Scientist: The target is a plasmid maintenance system killer family protein from Enterobacteriaceae, and the binder is a nanobody.

Target sequence: MIHSFEEKNLEQLFTSGKSQSGLPTDITNSLKRALNELHAAGSEADLIRLKSRNYEKIHHTRLRERERAGDMSSIRVSSKYRLLFTWANGGANRVKLTAHAHA

Starting nanobody: EVQLQASGGGLVQAGGSLRLSCAASGSSFYVVIMAWYRQSPGKERELVAKSFLFSTEYADSVKGRFTISNDAAKNTVDLQMNSLKPEDTAVYYCNAEVITGRGGRYIYSDVWGQGTQVTVSS

Computed backbone of the complex, before any changes:
């Protein structure tokens, strides 16, 4: 279950189902499906079983002294985009979208 | 290793405009957040503007005057600063939160650019 979003436009896409200004239209359907699968998950094991989503643990070294992020997780949306979140209290928290950077 | 290069500072009169630019470079990484912070003498560093991939946030003191924009294809973030005030005088720093691969693991970390001085004269 998704508990919170860190990005406003991503939250509005999830709650309304409609495209938002600033989101890429070419991945909107894939993004909606990934968000729905993340919301339906009762545990990280549910996400790991979704092989096409390529669940990955993200270890952090340091973000900011006041913010102690636990392990983060990501799932694939497309070849370029991933959802990033922290799994805590039975759900995904601070959900955001990230992109692979070009060299 | 990811590196940030910032540019565009300088001296400007009140009411004027400046544009800061920040470019991230390195081998194979994901960009999560790019942001501008500022610090004036005797004060703590404060967030000015933050850019997620497709969402933005601003400090209240700059809303309506500053615009952050990103170009994910170029890994750049720019800060357009309009209607500048003497209170905007500070050293401005670019920051990026990134994911990199190391030894078969993904690592979340942040990187800071060198500061650039912005001076707004009255």
């Amino acid at each position: 279950m998704i508990h919170s979003f860190e990005e406003k436009n991503l939250e509005q896409l999830f709650t309304s189902g409609k495209s938002q200004s600033g989101l890429p239209t070419d991945i909107t359907n894939s993004l909606k499906r990934a968000l729905n699968e993340l919301h339906a998950a009762g545990s990280e094991a549910d996400l790991i079983r979704l092989k096409s989503r390529n669940y990955e643990k993200i270890h952090h070294t340091r973000l900011r002294e006041r913010e102690r992020a636990g392990d983060m997780s990501s799932i694939r949306v497309s070849s370029k985009y991933r959802l990033l979140f922290t799994w805590a209290n039975g759900g995904a928290n601070r959900v955001k979208l990230t992109a692979h950077a070009h060299a | 290793e990811v590196q940030l290069q910032a540019s565009g500072g300088g001296l400007v009169q009140a009411g004027g405009s400046l544009r800061l630019s920040c470019a991230a470079s390195g081998s194979s990484f994901y960009v999560v957040i790019m942001a501008w912070y500022r610090q004036s003498p005797g004060k703590e560093r404060e967030l000015v503007a933050k850019s997620f991939l497709f969402s933005t946030e601003y400090a209240d003191s700059v809303k309506g005057r500053f615009t952050i924009s990103n170009d994910a294809a170029k890994n750049t973030v720019d800060l357009q600063m309009n209607s500048l005030k003497p209170e905007d005088t500070a050293v401005y720093y670019c920051n990026a939160e990134v994911i990199t691969g190391r030894g078969g693991r993904y690592i979340y970390s942040d990187v800071w650019g060198q500061g650039t001085q912005v001076t707004v004269s009255s």

Where does the nanobody sit?

Colleague: CDR1 pairs with the backbone of the target's last strand and tail, around A99 and A101. CDR2 meets the target's E7 and N9 and a hydrophobic patch including L23, Y81 and L97, while CDR3 follows its loop around H59. Numbering is sequential along each chain, with no antibody scheme. All structures and outcomes here are computed, and none has been checked by experiment.

Scientist: What does the nanobody mutant F54L/I107S do?

Colleague: It is more likely to bind, by the model, and becomes the working design. In CDR2, L54 trades the target's G22, P24 and Y81 for L10 and S21, and adds a backbone hydrogen bond to E7. In CDR3, S107 only grazes the target's T61. Leucine may fit the patch better, though neither mutation is isolated.

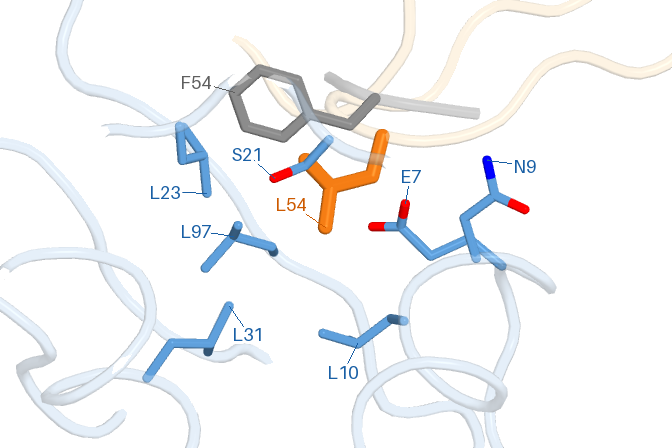
F54L beside target E7, N9, L10, L23 and L97, with the old side chain gray, the new one orange and target residues blue. The close-ups each come from a single predicted structure, whose polar contacts are dashed; some don't hold up in repeat predictions, and the text doesn't count them.

Scientist: And V31I/L53V?

Colleague: The predicted chance of binding rises again, so both are kept. In CDR1, I31 retains its backbone hydrogen bonds and reaches the target's A101. In CDR2, V53 stays against the target's Y81 and L97, exchanging A99 for T98.

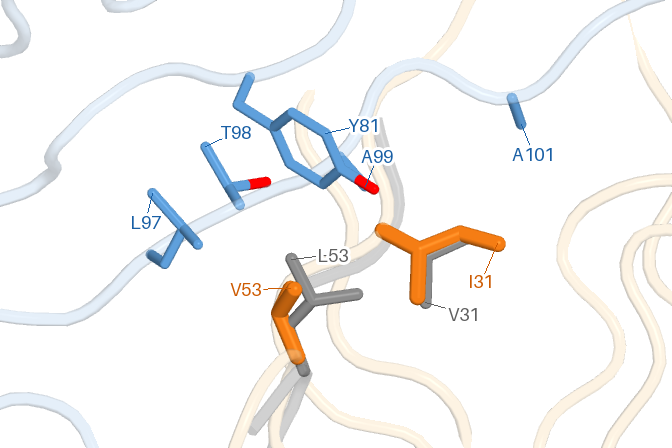
L53V and V31I with target Y81, L97, T98, A99 and A101.

Scientist: What about F29I/F52M?

Colleague: The model finds binding much less likely, and the working design stands. M52 keeps the contacts with the target's E6 and E7. I29 still pairs with the backbone of target A101 but no longer packs against it, and the nanobody's S28 loses its hydrogen bond to target H100. The F29 ring may help seat CDR1.

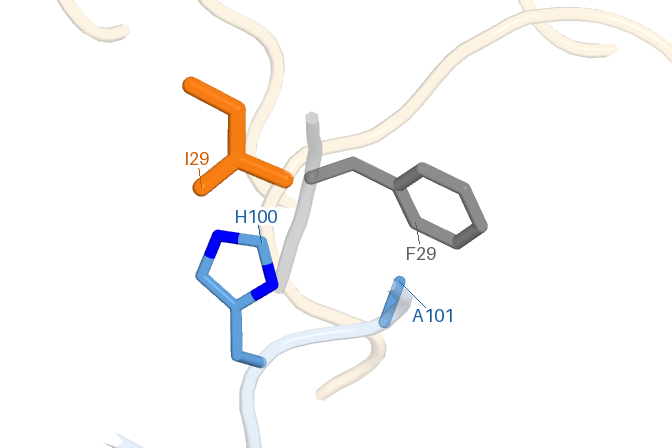
F29I with target H100 and A101.

Scientist: How does S28N/L54G/Y106F fare?

Colleague: It is far less likely to bind, by the model. N28 and F106 preserve their contacts, but glycine has no side chain to lay against the target's L10, L23 and L97. That vacancy is the probable cause.

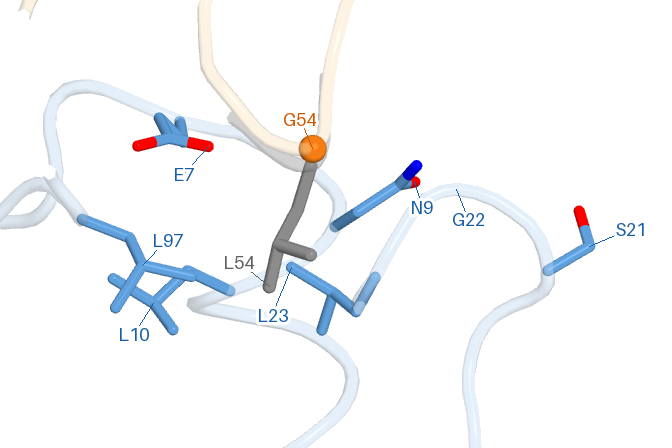
L54G with target E7, N9, L10, L23 and L97.

Scientist: And Y30F/I31G/L54R?

Colleague: Predicted binding becomes much less likely. The model cannot place this mutant reliably, so its contacts are unknown. Conceivably glycine loosens CDR1, or arginine's charge is unwelcome among the target leucines that L54 touches.

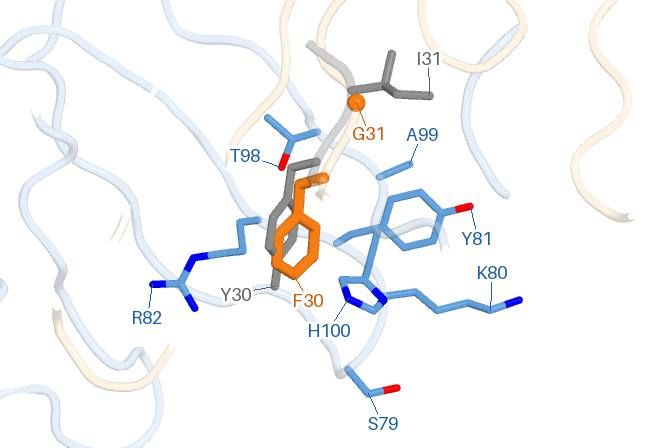
Y30F and I31G with target R82, T98, A99 and H100.

Scientist: What happens with S55H/S107G?

Colleague: The modelled likelihood of binding drops sharply. Position 107 hardly engages the target either way. In CDR2, H55 still touches the target's E7 and N9 but loses serine's hydrogen bonds to them, suggesting that a small hydroxyl suits this spot.

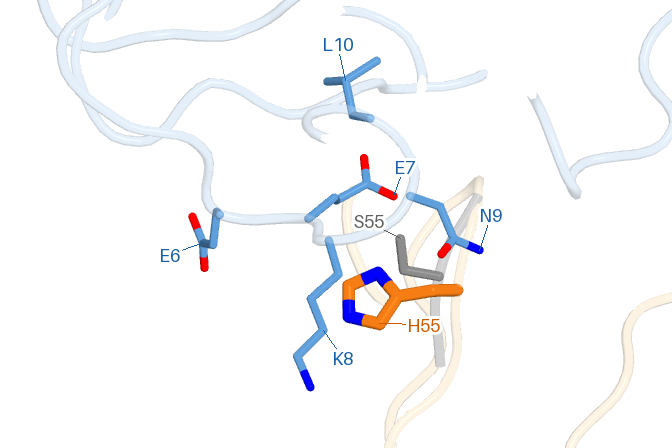
S55H with target E7, K8 and N9.

Scientist: What of V32I/Y108E?

Colleague: This mutant is much less likely to bind, the model says. I32 adds contact with the target's T98, while neighboring I31 loses its hydrogen bond there. In CDR3, E108 hydrogen-bonds to target H60 but gives up tyrosine's packing against H60, M72 and L84. A carboxylate probably suits that largely nonpolar surface poorly.

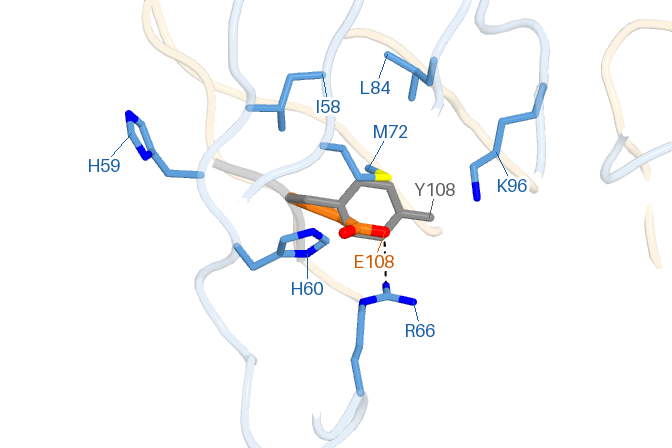
Y108E with target H59, H60, M72 and L84.

Scientist: And L54V/S55H/G103Y?

Colleague: Binding is far less likely in the prediction. The shorter V54 loses the target's L10 and L97, and positions 54 and 55 both lose their hydrogen bonds. Y103 finds no lasting contact, which points to CDR2 as the problem.

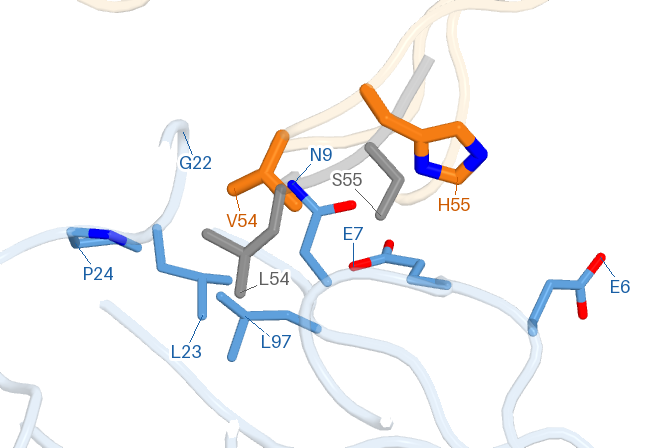
L54V and S55H with target E7, N9, G22, L23 and L97.

Scientist: How about Y106F/S107I/D110W?

Colleague: By the model it is more likely to bind, and all three CDR3 mutations enter the working design. F106 keeps its backbone pairing with target H59 and adds R82. The restored I107 rests against the target's H59 and T61. W110 exchanges a salt bridge with target R66 for packing against helical E65, R68 and A69. Broader packing plausibly helps, but no single mutation can take the credit.

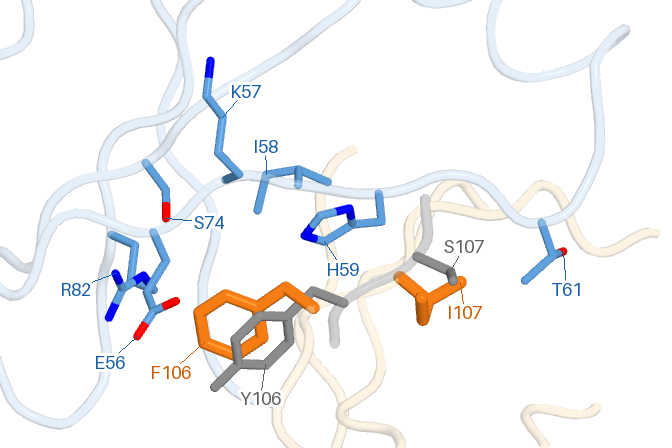
Y106F and S107I with target E56, I58, H59, T61 and R82.

Scientist: What does Y30N/V53A/W110F do?

Colleague: It makes binding less likely, by the model, and is set aside. F110 keeps the helix contacts, but N30 loses the target's R82, T98 and A99, and A53 loses L97 and A99. The nanobody shifts, and its F29 parts from target A101. The smaller side chains at 30 and 53 may leave too little support.

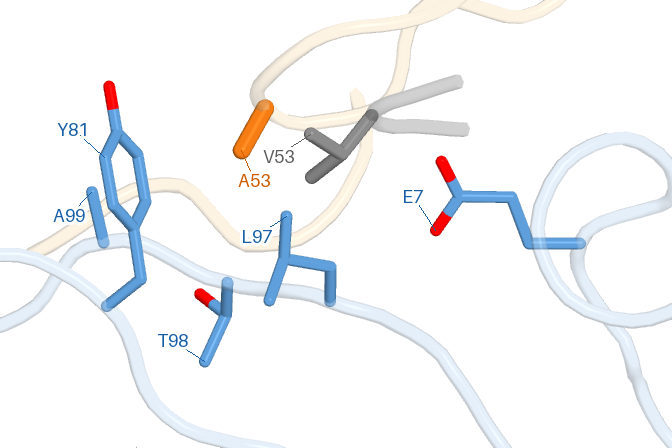
V53A with target Y81, L97, T98 and A99.

Scientist: And V32T/Y108M?

Colleague: Predicted binding is about as likely as before, so the working design stays. T32 adds a hydrogen bond to the target's T98. M108 covers target I58, H60 and M72 as tyrosine does, plus A69, suggesting that nonpolar bulk matters more than a ring.

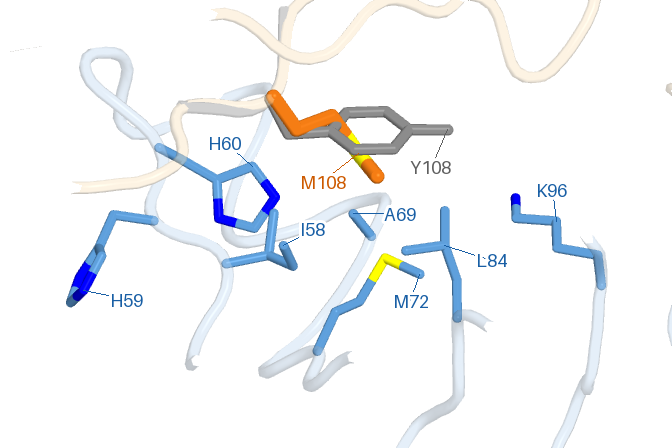
Y108M with target I58, H60, A69 and M72.

Scientist: What about Y30M/R102Q/S109N?

Colleague: The model sees little difference, and none is kept. M30 preserves packing against the target's R82, A99 and H100, losing T98. The two CDR3 mutations remove only glancing contacts.

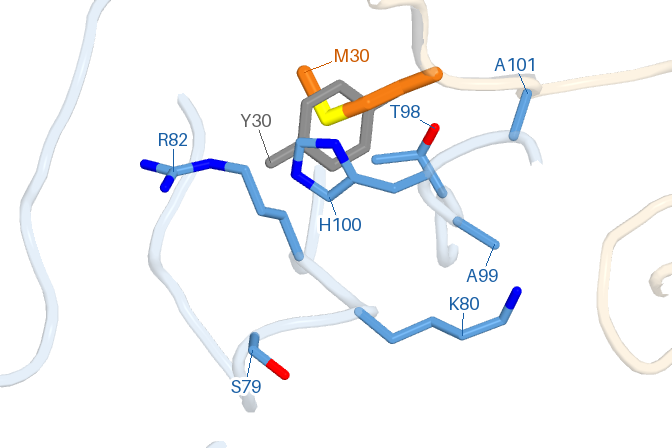
Y30M with target R82, T98, A99 and H100.

Scientist: And Y30W/T56W?

Colleague: The predicted chance of binding is essentially level, so neither is adopted. W30 extends to the target's K80 and Y81, W56 brushes N9, and the nanobody's L54 loses target L10. Wider contact brings no evident net gain here.

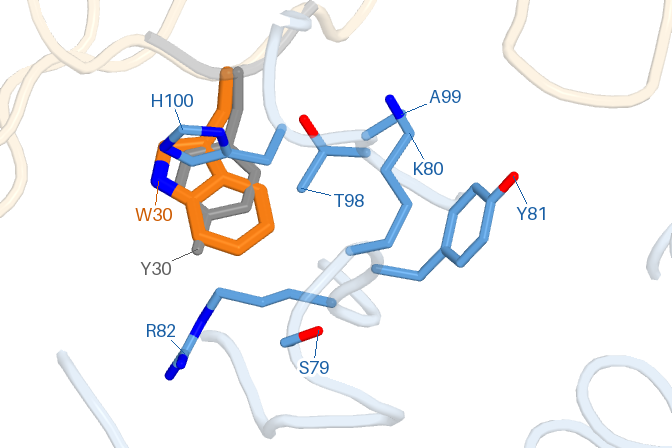
Y30W with target K80, Y81, R82 and H100.

Scientist: How does F52L/S55R/R105T come out?

Colleague: Much less likely to bind, according to the model. R55 replaces serine's hydrogen bonds to target E7, K8 and N9 with bonding to the E6 backbone. L52 loses target E6, and T105 scarcely reaches H59. Losing serine may again be the main cost.

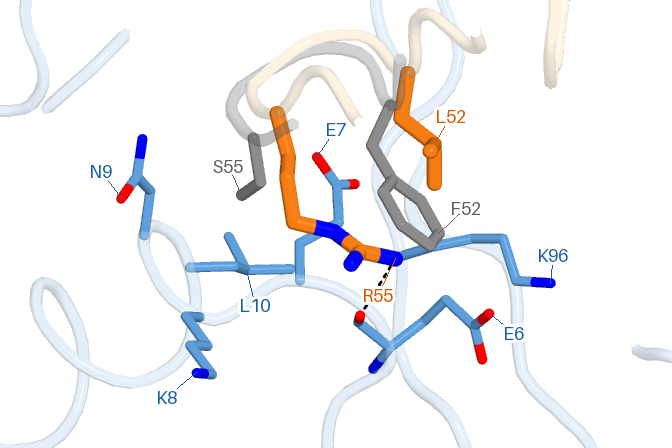
S55R and F52L with target E6, E7, K8 and N9.

Scientist: And F29R/Y30H/S109T?

Colleague: The model rates binding far less likely. H30 gains hydrogen bonds to the target's backbone, and T109 stays marginal. R29 forms a salt bridge with target E56, but stops packing against A101 and lies near the positive R82. Repulsion and lost packing may outweigh the new bonds.

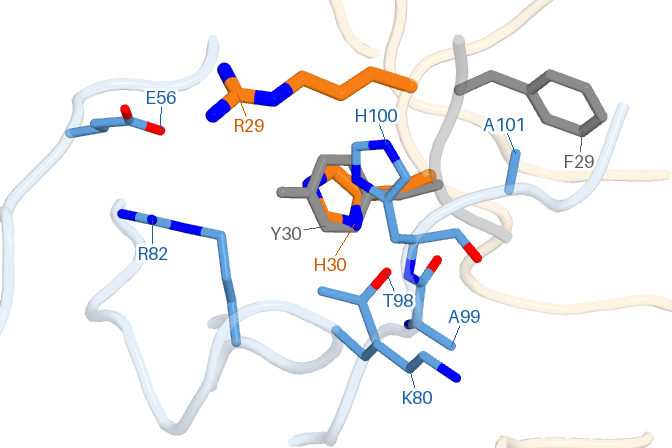
Y30H and F29R with target E56, R82, A99, H100 and A101.

Scientist: What does V32F/R102Y do?

Colleague: It lowers the predicted likelihood of binding. F32 keeps the target's L84 and K96 and adds T98, while Y102 has no stable partner. The nanobody's V53 loses target Y81 and its Y108 loses target I58, so the larger ring at 32 perhaps disturbs surrounding packing.

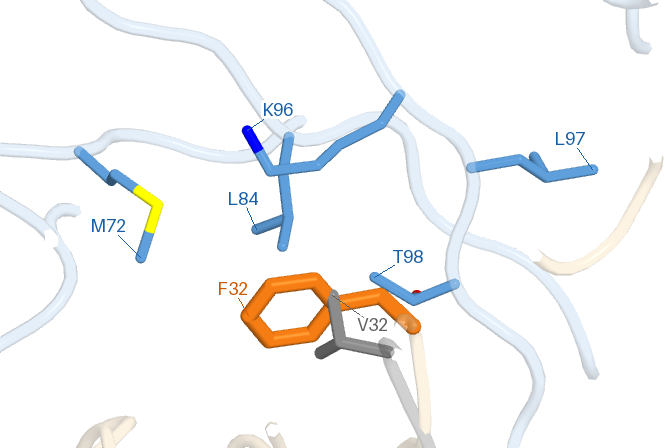
V32F with target L84, K96 and T98.

Scientist: Which design is best overall?

Colleague: The working design carrying V31I/L53V/F54L/Y106F/D110W. By the model, it is far more likely to bind than the start, with a confidently predicted interface.

Its sequence: EVQLQASGGGLVQAGGSLRLSCAASGSSFYIVIMAWYRQSPGKERELVAKSFVLSTEYADSVKGRFTISNDAAKNTVDLQMNSLKPEDTAVYYCNAEVITGRGGRFIYSWVWGQGTQVTVSS

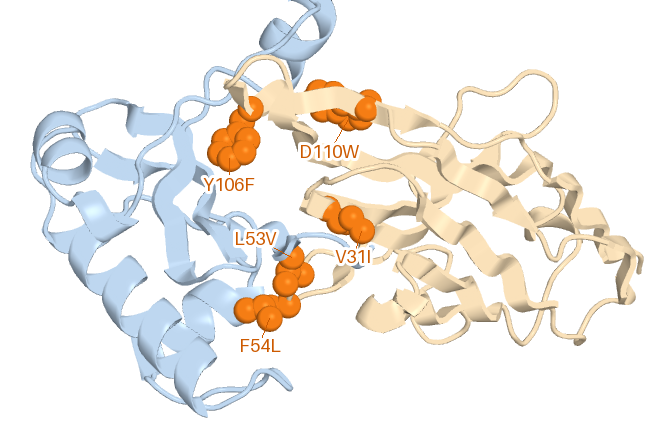
The final complex, with the target pale blue, the nanobody pale orange and side chains that differ from the start as orange spheres.

Scientist: So what does this target want from a binder?

Colleague: The predictions favor backbone pairing with the target's A99, A101 and H59, supported by well-fitted nonpolar side chains. Because the mutations come in groups, individual preferences are inferences.

In CDR1, they favor phenylalanine at 29, a large side chain such as tyrosine, methionine or tryptophan at 30, isoleucine at 31, and compact valine or threonine at 32. In CDR2, they favor V53 and L54 on the hydrophobic patch, with F52 and the hydrogen-bonding S55 beside the target's E7. In CDR3, they favor F106 and I107 along the target's loop, tyrosine or methionine at 108, and W110 against its helix.

They disfavor shrinking L54, replacing S55 with something bulky, putting arginine at 29 or 54, and placing glutamate at 108. New hydrogen bonds or salt bridges do not appear to repay lost packing.